Scientist: The target is a SpoVT-AbrB domain-containing protein from Paenibacillus, possibly just one domain of it. Its sequence is: MLKELKIAIDKQQQVSVRTKDGEITVGLPKHSTDPERVKIYTPNEVVSVPLNEINHVMRIIGLPVK

Our starting antibody Fv has a heavy chain (HC) and a light chain (LC), each numbered sequentially: VH: QVQLVQSGGEVKKPGASVKVSCKASGYNFLIGLISWVRQAPGQGLEWMGWIEPSDGETNYEQKFQGRVTMTTDTSTGTAYMELRSLTSDDTAVYYCARGHLNEENLELVNGLAVWGQGTTVTVSS VL: DIQLTQSPDSLAVSLGERATINCKSSQSLLFKYRKKNALAWYQQKPGQPPKLLIYWASTRASGVPDRFSGSGSGTDFTLTISSLQAEDVAVYYCQQNRNQTRTFGGGTKVDIK

Predicted complex (target, then binder):
């Protein structure tokens, strides 16, 4: 799952991230100055997520369904 | 527009199973969770569990553990909830629900913004 | 598991008056890395699915009138209807979204006095 996150950062791809509490965060992942965290840029805020709280990462790759 | 359309009402006998479908449209089915919530006549809302379509992971409320199975068919954008070993206490309206995702900017509303119309399941002898 | 206790069970308020509904959680609902409380409020009228009113404790969902507001943090939360209208007669539920489960409160019925 962290490999998917690295790929998404490198390719500037949006992700869907589920944390241990079941919360879903959707946004653009970027490196944090804290190596134990990732920043996820949502439309409304930047969410700093501890890497050890991440249970699942899905890259969103050109999959809008209409 | 995002819609959740559920299968029709069912009458079951004690001991039977029921499988309710929830057809999603208007959004990327793989993003977010789908929750199942039921409501017995005259009672409050009871969360049953959720499924994440992208990996098939589920989380069930303890009282349903062992009796419920939630699945998805990603090719049709459909979620399913199967409840086994029915008793009269399972008579309720069953809802599927999810957060709202704006597909253009990927804004995800926290909370259950989109609800199916409900499926009445009646369990009687 | 997180338990939610709503009070009162029912409430009668005159038209145009303030209605206040409380929800108390057995554990803090604060998301540290979002600095937001994972609590939602729903309105349900007879024969209808619930309708989302408030999420993140205080954020009004799209299309919800300004008279609905949410407040509180940690374990104590409030839904306020600043000027009750006839169409606000309904049952109101809080819901926690803090942990793996998604518990609802027991509901508060709001009627016109």
């Amino acid at each position: 799952m962290l490999k998917e996150l690295k790929i998404a950062i490198d390719k500037q791809q949006q992700v869907s991230v589920r944390t241990k509490d079941g919360e879903i965060t959707v946004g653009l992942p970027k490196h944090s100055t804290d190596p134990e965290r990732v920043k996820i840029y949502t439309p409304n805020e930047v969410v700093s997520v501890p890497l050890n709280e991440i249970n699942h990462v899905m890259r969103i790759i050109g999959l809008p369904v209409k | 527009q995002v819609q959740l359309v559920q299968s029709g009402g069912e009458v079951k006998k004690p001991g039977a199973s029921v499988k309710v479908s929830c057809k999603a449209s208007g959004y990327n089915f793989l993003i977010g969770l789908i929750s199942w919530v039921r409501q017995a006549p005259g009672q409050g809302l009871e969360w049953m569990g959720w499924i994440e379509p992208s990996d098939g992971e589920t989380n069930y409320e303890q009282k349903f553990q062992g009796r419920v199975t939630m699945t998805t068919d990603t090719s049709t954008g459909t979620a399913y909830m199967e409840l086994r070993s029915l008793t009269s206490d399972d008579t309720a309206v069953y809802y599927c629900a999810r957060g709202h995702l704006n597909e253009e900017n990927l804004e995800l509303v926290n909370g259950l913004a989109v609800w199916g119309q409900g499926t009445t399941v009646t369990v009687s002898s | 598991d997180i338990q939610l206790t709503q009070s009162p069970d029912s409430l009668a308020v005159s038209l145009g008056e303030r209605a206040t509904i409380n929800c108390k959680s057995s554990q803090s609902l604060l998301f540290k890395y979002r600095k937001k409380n994972a609590l939602a409020w729903y309105q349900q009228k007879p024969g209808q699915p619930p309708k989302l009113l408030i999420y993140w404790a205080s954020t009004r969902a799209s299309g919800v009138p300004d008279r609905f507001s949410g407040s509180g943090s940690g374990t104590d939360f409030t839904l306020t209807i600043s000027s009750l209208q006839a169409e606000d007669v309904a049952v109101y539920y809080c819901q926690q979204n803090r942990n793996q489960t998604r518990t609802f409160g027991g509901g508060t019925k709001v009627d016109i006095k």

Where does it sit?

Colleague: On the target's strands and neighboring loops, among charged residues such as R18, D21, E23 and E45 and hydrophobic ones such as I24, M58 and I60. All structures and outcomes here are computed predictions, so real binding may differ.

Scientist: Is the LC N97H mutant, in CDR-L3, going to bind worse?

Colleague: No, it is predicted to bind better, and becomes the parent sequence. Asparagine has no stable contact, whereas histidine hydrogen-bonds to target E23, plausibly thanks to its longer reach. HC N110 also gains a hydrogen bond to the target's I24 backbone, although LC R34 loses its salt bridge with E23.

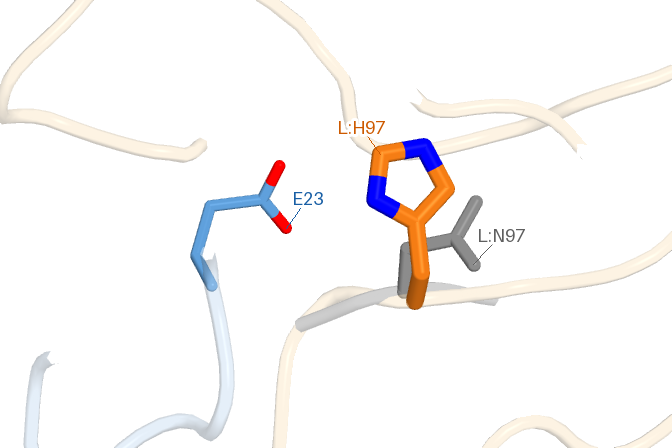
LC N97H beside target E23, with the old side chain gray, the new one orange and target residues blue. The close-ups each come from a single predicted structure, whose polar contacts are dashed; a bond that most other predictions lack is treated as absent in the text.

Scientist: Following HC L108N, LC Y33F and LC R98Y, how does binding compare with the parent?

Colleague: It is predicted to be far worse. In CDR-H3, polar asparagine gives up leucine's packing against target I24. In CDR-L1, phenylalanine keeps target P50 but lacks the hydroxyl to hydrogen-bond with E53. LC 98 only grazes target D21 either way. HC E107 also loses target P43 and N44, and the blame can't be apportioned.

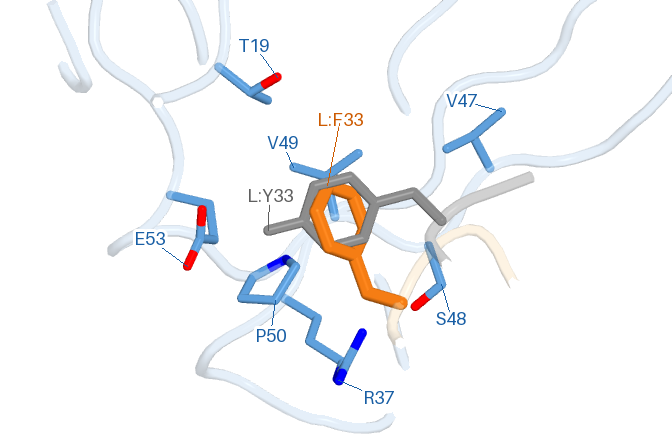
LC Y33F with target T19, V49, P50 and E53.

Scientist: Suppose we introduce HC L108I. What happens?

Colleague: Binding would probably weaken. Isoleucine keeps target I24 and adds V26, so the contacts don't explain it. Its branching near the backbone may suit the loop less well.

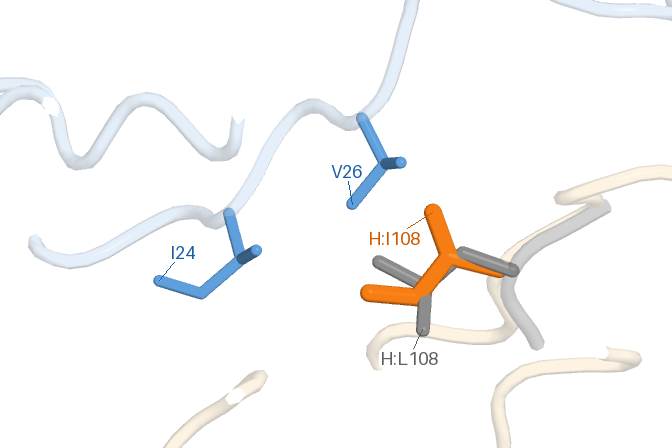
HC L108I with target I24 and V26.

Scientist: Will HC G32L, in CDR-H1, bind worse?

Colleague: Yes, the prediction is worse. Leucine rests against target I24, which glycine only brushes, but this loop may need glycine's flexibility or small size.

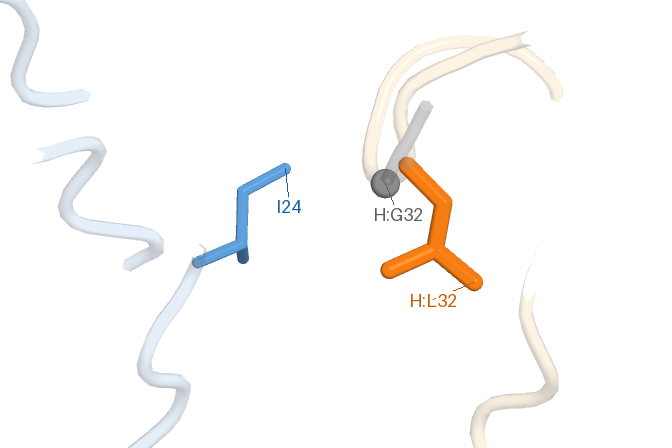
HC G32L beside target I24.

Scientist: How does LC R34Y, in CDR-L1, compare?

Colleague: Far worse, with no reliable pose predicted. Arginine forms a salt bridge with target E45, hydrogen-bonds to T25 and lies against V47. Neutral tyrosine cannot replace that charge pairing, a likely cause.

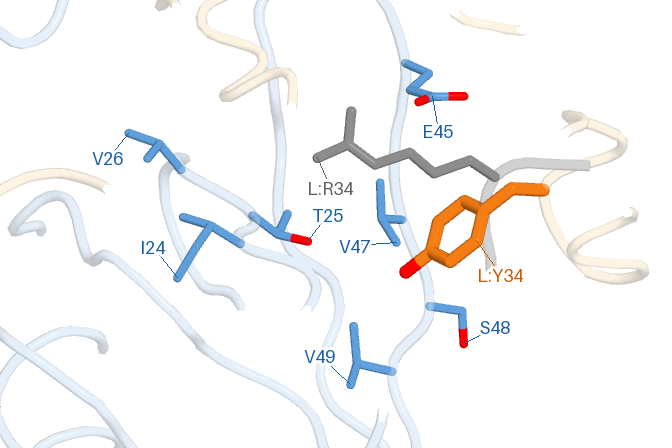
LC R34Y laid onto the parent's pose, with target T25, E45 and V47.

Scientist: What would LC Y33D, R98K and R102Q do together?

Colleague: They would probably weaken binding greatly. Aspartate forms a salt bridge with target R37 but abandons tyrosine's contacts with T19, P50 and E53. Lysine, like arginine, hardly meets D21. In CDR-L3, glutamine loses R102's hydrogen bond to the target's G22 backbone. Either loss could matter.

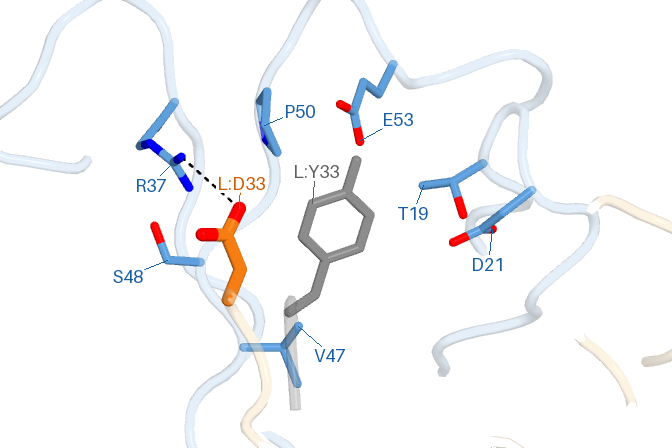
LC Y33D with target T19, R37, P50 and E53.

Scientist: Is HC G32V going to bind worse?

Colleague: Yes, it is expected to. Valine, like glycine, only skims target I24. With leucine also unfavorable, I infer that a side chain here disturbs the loop.

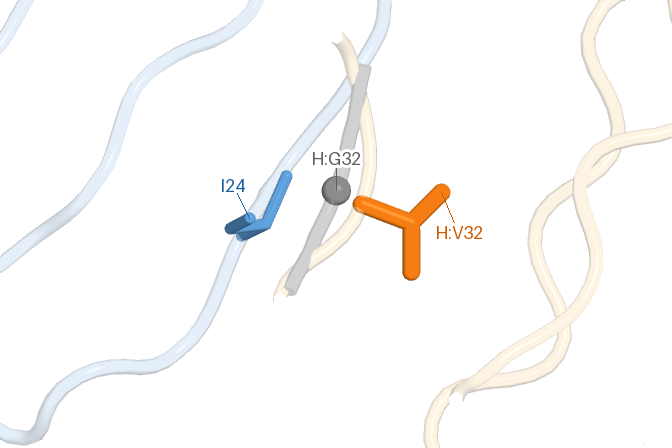
HC G32V beside target I24.

Scientist: How does the binder fare after HC L33Y, in CDR-H1?

Colleague: Far worse than the parent, by prediction. Tyrosine keeps leucine's contact with target I24, reaches R18 and hydrogen-bonds to the G22 backbone. Those gains don't explain the drop, though the ring may crowd the site.

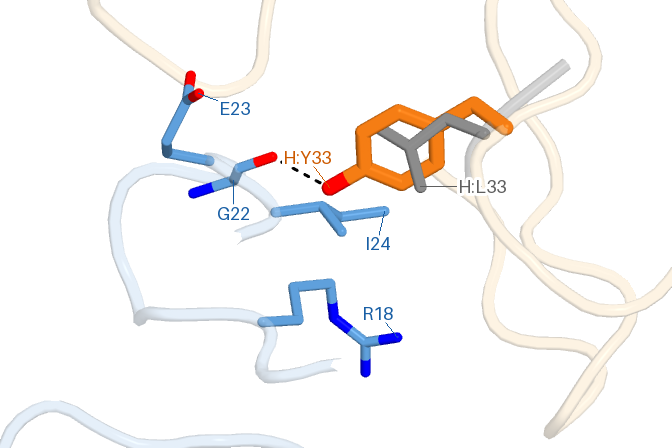
HC L33Y with target R18, G22 and I24.

Scientist: Suppose it were HC L33A instead?

Colleague: Binding would probably fall sharply, and no dependable pose emerges. A methyl group is presumably too short to cover target I24 as leucine does.

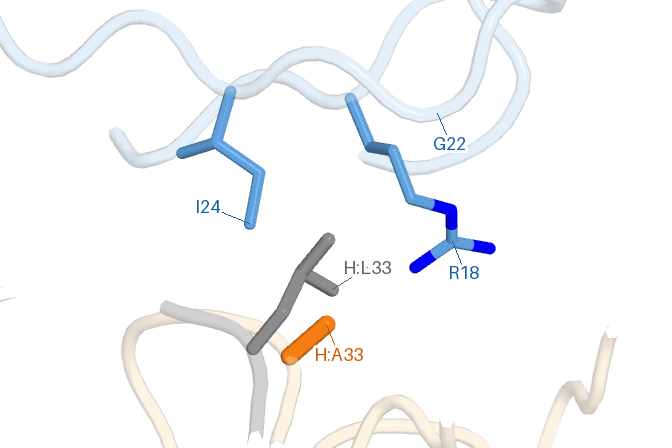
HC L33A with target R18, G22 and I24.

Scientist: Will HC L33M bind worse?

Colleague: Yes, though the predicted loss is smaller than with tyrosine or alanine. Methionine retains target I24 and adds R18. It is similarly hydrophobic, but its flexible, unbranched shape may fit less snugly.

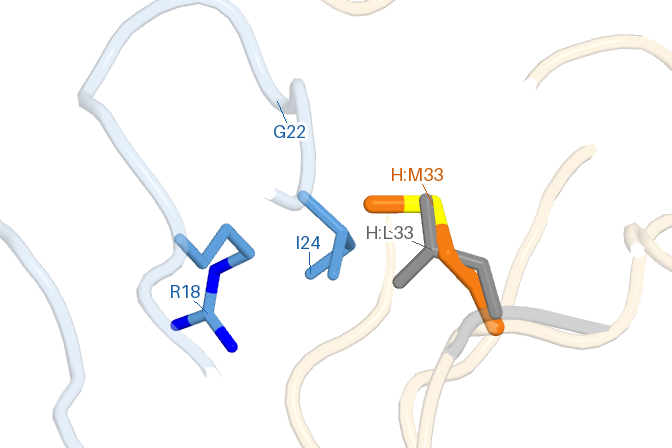
HC L33M with target R18, G22 and I24.

Scientist: After HC I31M, HC S54T and LC K36D, how does binding compare?

Colleague: It is predicted to be far worse, without a trustworthy pose. In the parent, these positions meet target I60, M58 and E45, respectively. Aspartate in CDR-L1 would replace a salt bridge to E45 with like-charge repulsion, a plausible cause that this mutant doesn't isolate.

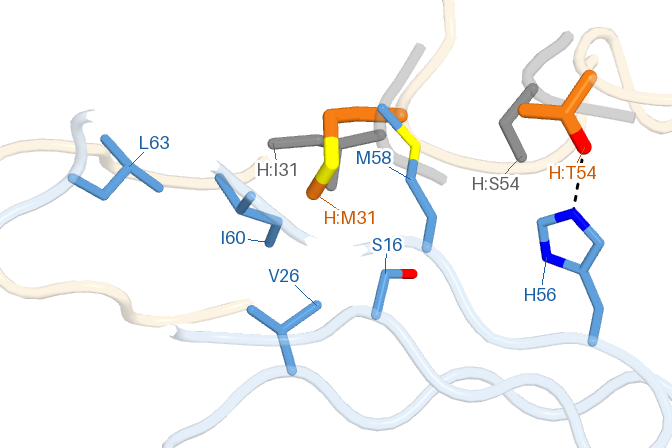
HC I31M and S54T with target H56, M58 and I60.

Scientist: What would HC S54T, in CDR-H2, do alone?

Colleague: It would probably weaken binding, though less than the triple mutant. Threonine keeps serine's contact with target M58 and adds packing and a hydrogen bond with H56, so the contacts leave the loss unexplained.

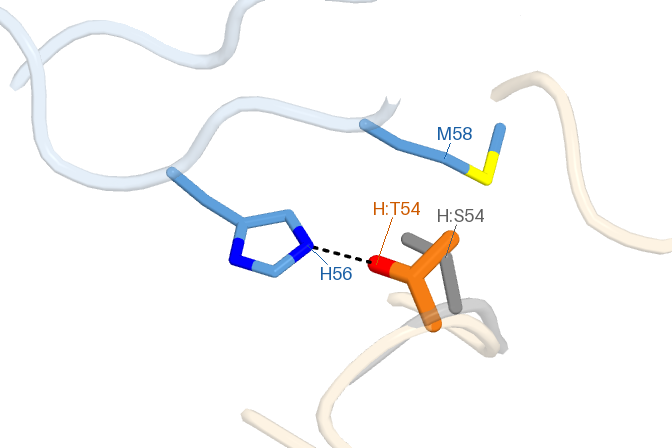
HC S54T with target H56 and M58.

Scientist: Is HC L33S going to bind worse?

Colleague: Yes, far worse in the model. Small, polar serine scarcely reaches target I24. Taken together, the mutations here suggest a need for a medium-sized hydrophobic side chain, with leucine the closest fit.

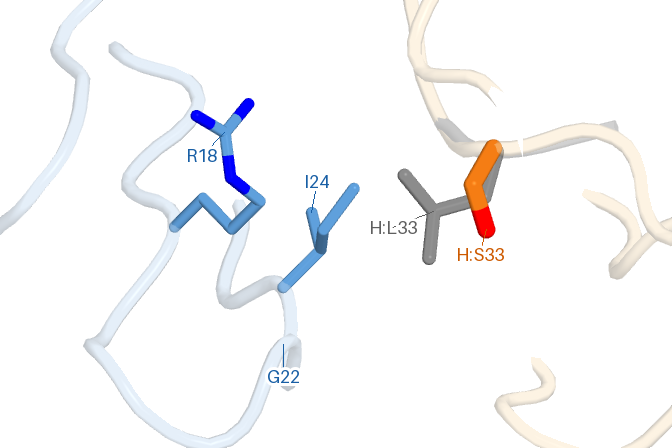
HC L33S with target R18, G22 and I24.

Scientist: How does HC N28Y, in CDR-H1, compare with the parent?

Colleague: It is predicted to bind better, and becomes the new parent sequence. Neither residue holds a lasting target contact in this comparison, so the reason is unclear. HC L108 gains packing against target V26, perhaps an indirect effect.

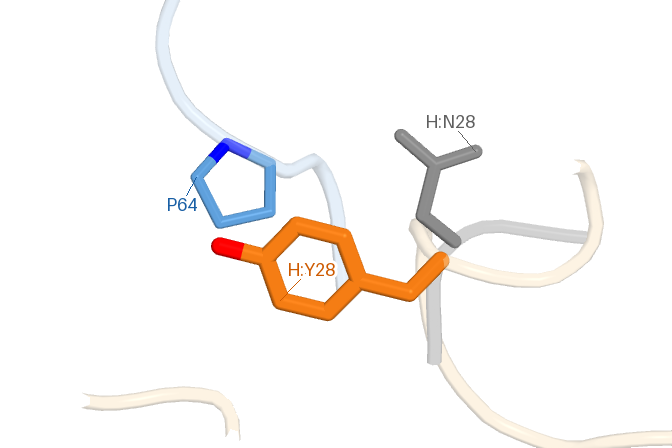
HC N28Y near target P64.

Scientist: Suppose we add HC E52D, HC G99Q and LC Q100N?

Colleague: Binding would likely improve, and all three enter the parent sequence. In CDR-H2, the shorter aspartate preserves the salt bridge with target R18. In CDR-H3, glutamine just brushes I24. In CDR-L3, asparagine hydrogen-bonds to the target's backbone at G22 instead of K20. Elsewhere, HC L33 gains target G22, LC Y33 bonds to T19 and LC R102 to the D21 backbone, while HC N110 loses its bond to I24. The fit may be closer around G22, but no single mutation can be credited.

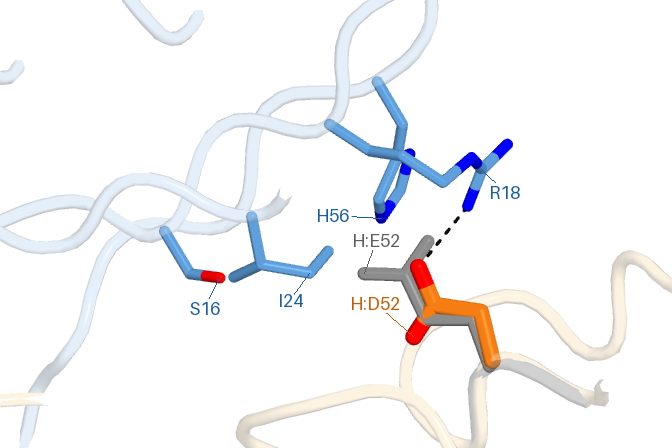
HC E52D with target S16, R18, I24 and H56.

Scientist: Will HC G32R, HC L106F and LC R102H together bind worse?

Colleague: Yes, far worse is the prediction. Arginine replaces the glycine without finding a stable partner. In CDR-H3, phenylalanine keeps target I60 and adds Q14. Histidine loses LC R102's hydrogen bonds to the target's D21 and G22 backbone. The glycine and arginine replacements are both suspects, though neither is isolated.

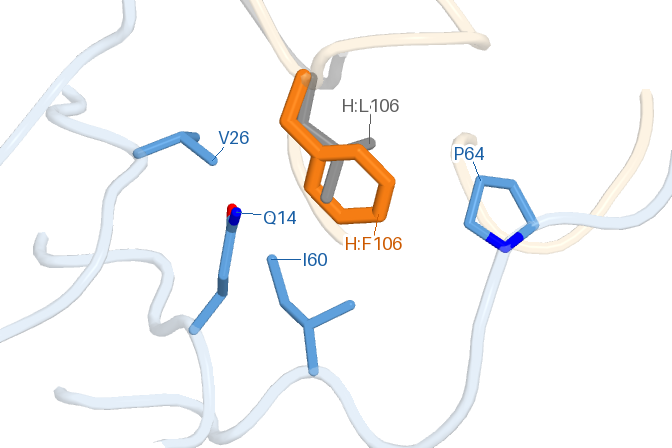
HC L106F with target Q14, V26, I60 and P64.

Scientist: Following HC I31W, in CDR-H1, how does binding compare?

Colleague: It is expected to be far worse. Tryptophan leaves isoleucine's partner, target I60, for V26 and M58, and hydrogen-bonds to S16. HC L30 loses M58 and HC L33 loses G22, suggesting the bulky ring displaces its neighbors.

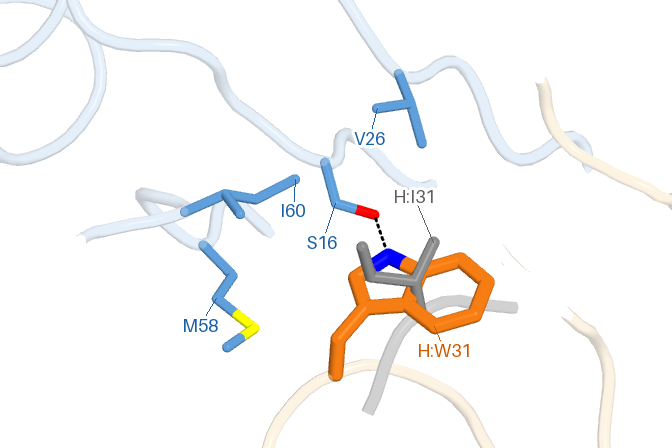
HC I31W with target S16, V26, M58 and I60.

Scientist: What would happen with HC N105W, HC L106V and LC N99Y?

Colleague: Binding would probably weaken. In CDR-H3, tryptophan meets target P43 just as asparagine does, while valine trades I60 for Q14. In CDR-L3, position 99 stays marginal to target D21. Losing hydrophobic contact with I60 may contribute, but the effects can't be separated.

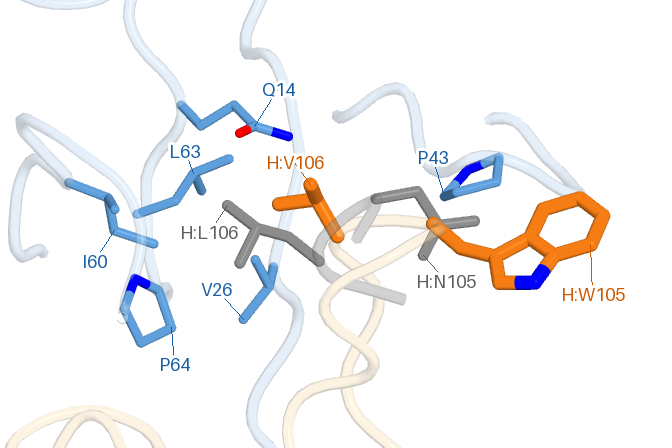
HC L106V and N105W with target Q14, P43 and I60.

Scientist: Which design comes out best overall?

Colleague: The one carrying HC N28Y, E52D and G99Q with LC N97H and Q100N. It is predicted to bind far better than the start, with a confidently modelled interface: VH: QVQLVQSGGEVKKPGASVKVSCKASGYYFLIGLISWVRQAPGQGLEWMGWIDPSDGETNYEQKFQGRVTMTTDTSTGTAYMELRSLTSDDTAVYYCARQHLNEENLELVNGLAVWGQGTTVTVSS VL: DIQLTQSPDSLAVSLGERATINCKSSQSLLFKYRKKNALAWYQQKPGQPPKLLIYWASTRASGVPDRFSGSGSGTDFTLTISSLQAEDVAVYYCQQHRNNTRTFGGGTKVDIK

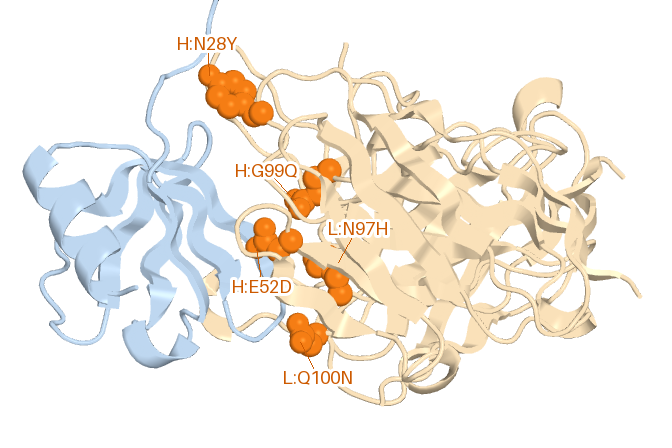
The final complex, with the target pale blue, the binder pale orange and side chains that differ from the start as orange spheres.

Scientist: So what does this target want from a binder?

Colleague: The predictions favor medium-sized aliphatic side chains on its hydrophobic patch: HC L33 and L108 on target I24, HC I31 and L106 on I60, and HC L30 on M58. HC Y28 is also favored, and lies against target P64 in the final model.

Around that patch, they favor complementary charges and hydrogen bonds. HC D52 and D55 pair with target R18, LC R34 and K36 with E45, and LC H97 with E23. LC N100 and R102 hold the target's backbone around G22, while LC Y33 covers T19 and P50.

They argue against replacing HC G32 or S54, putting large rings at HC 31 or 33, shrinking HC L33, or removing the positive charges facing target E45. Extra contacts alone often fail to improve predicted binding, so matching size, shape and charge looks the better guide.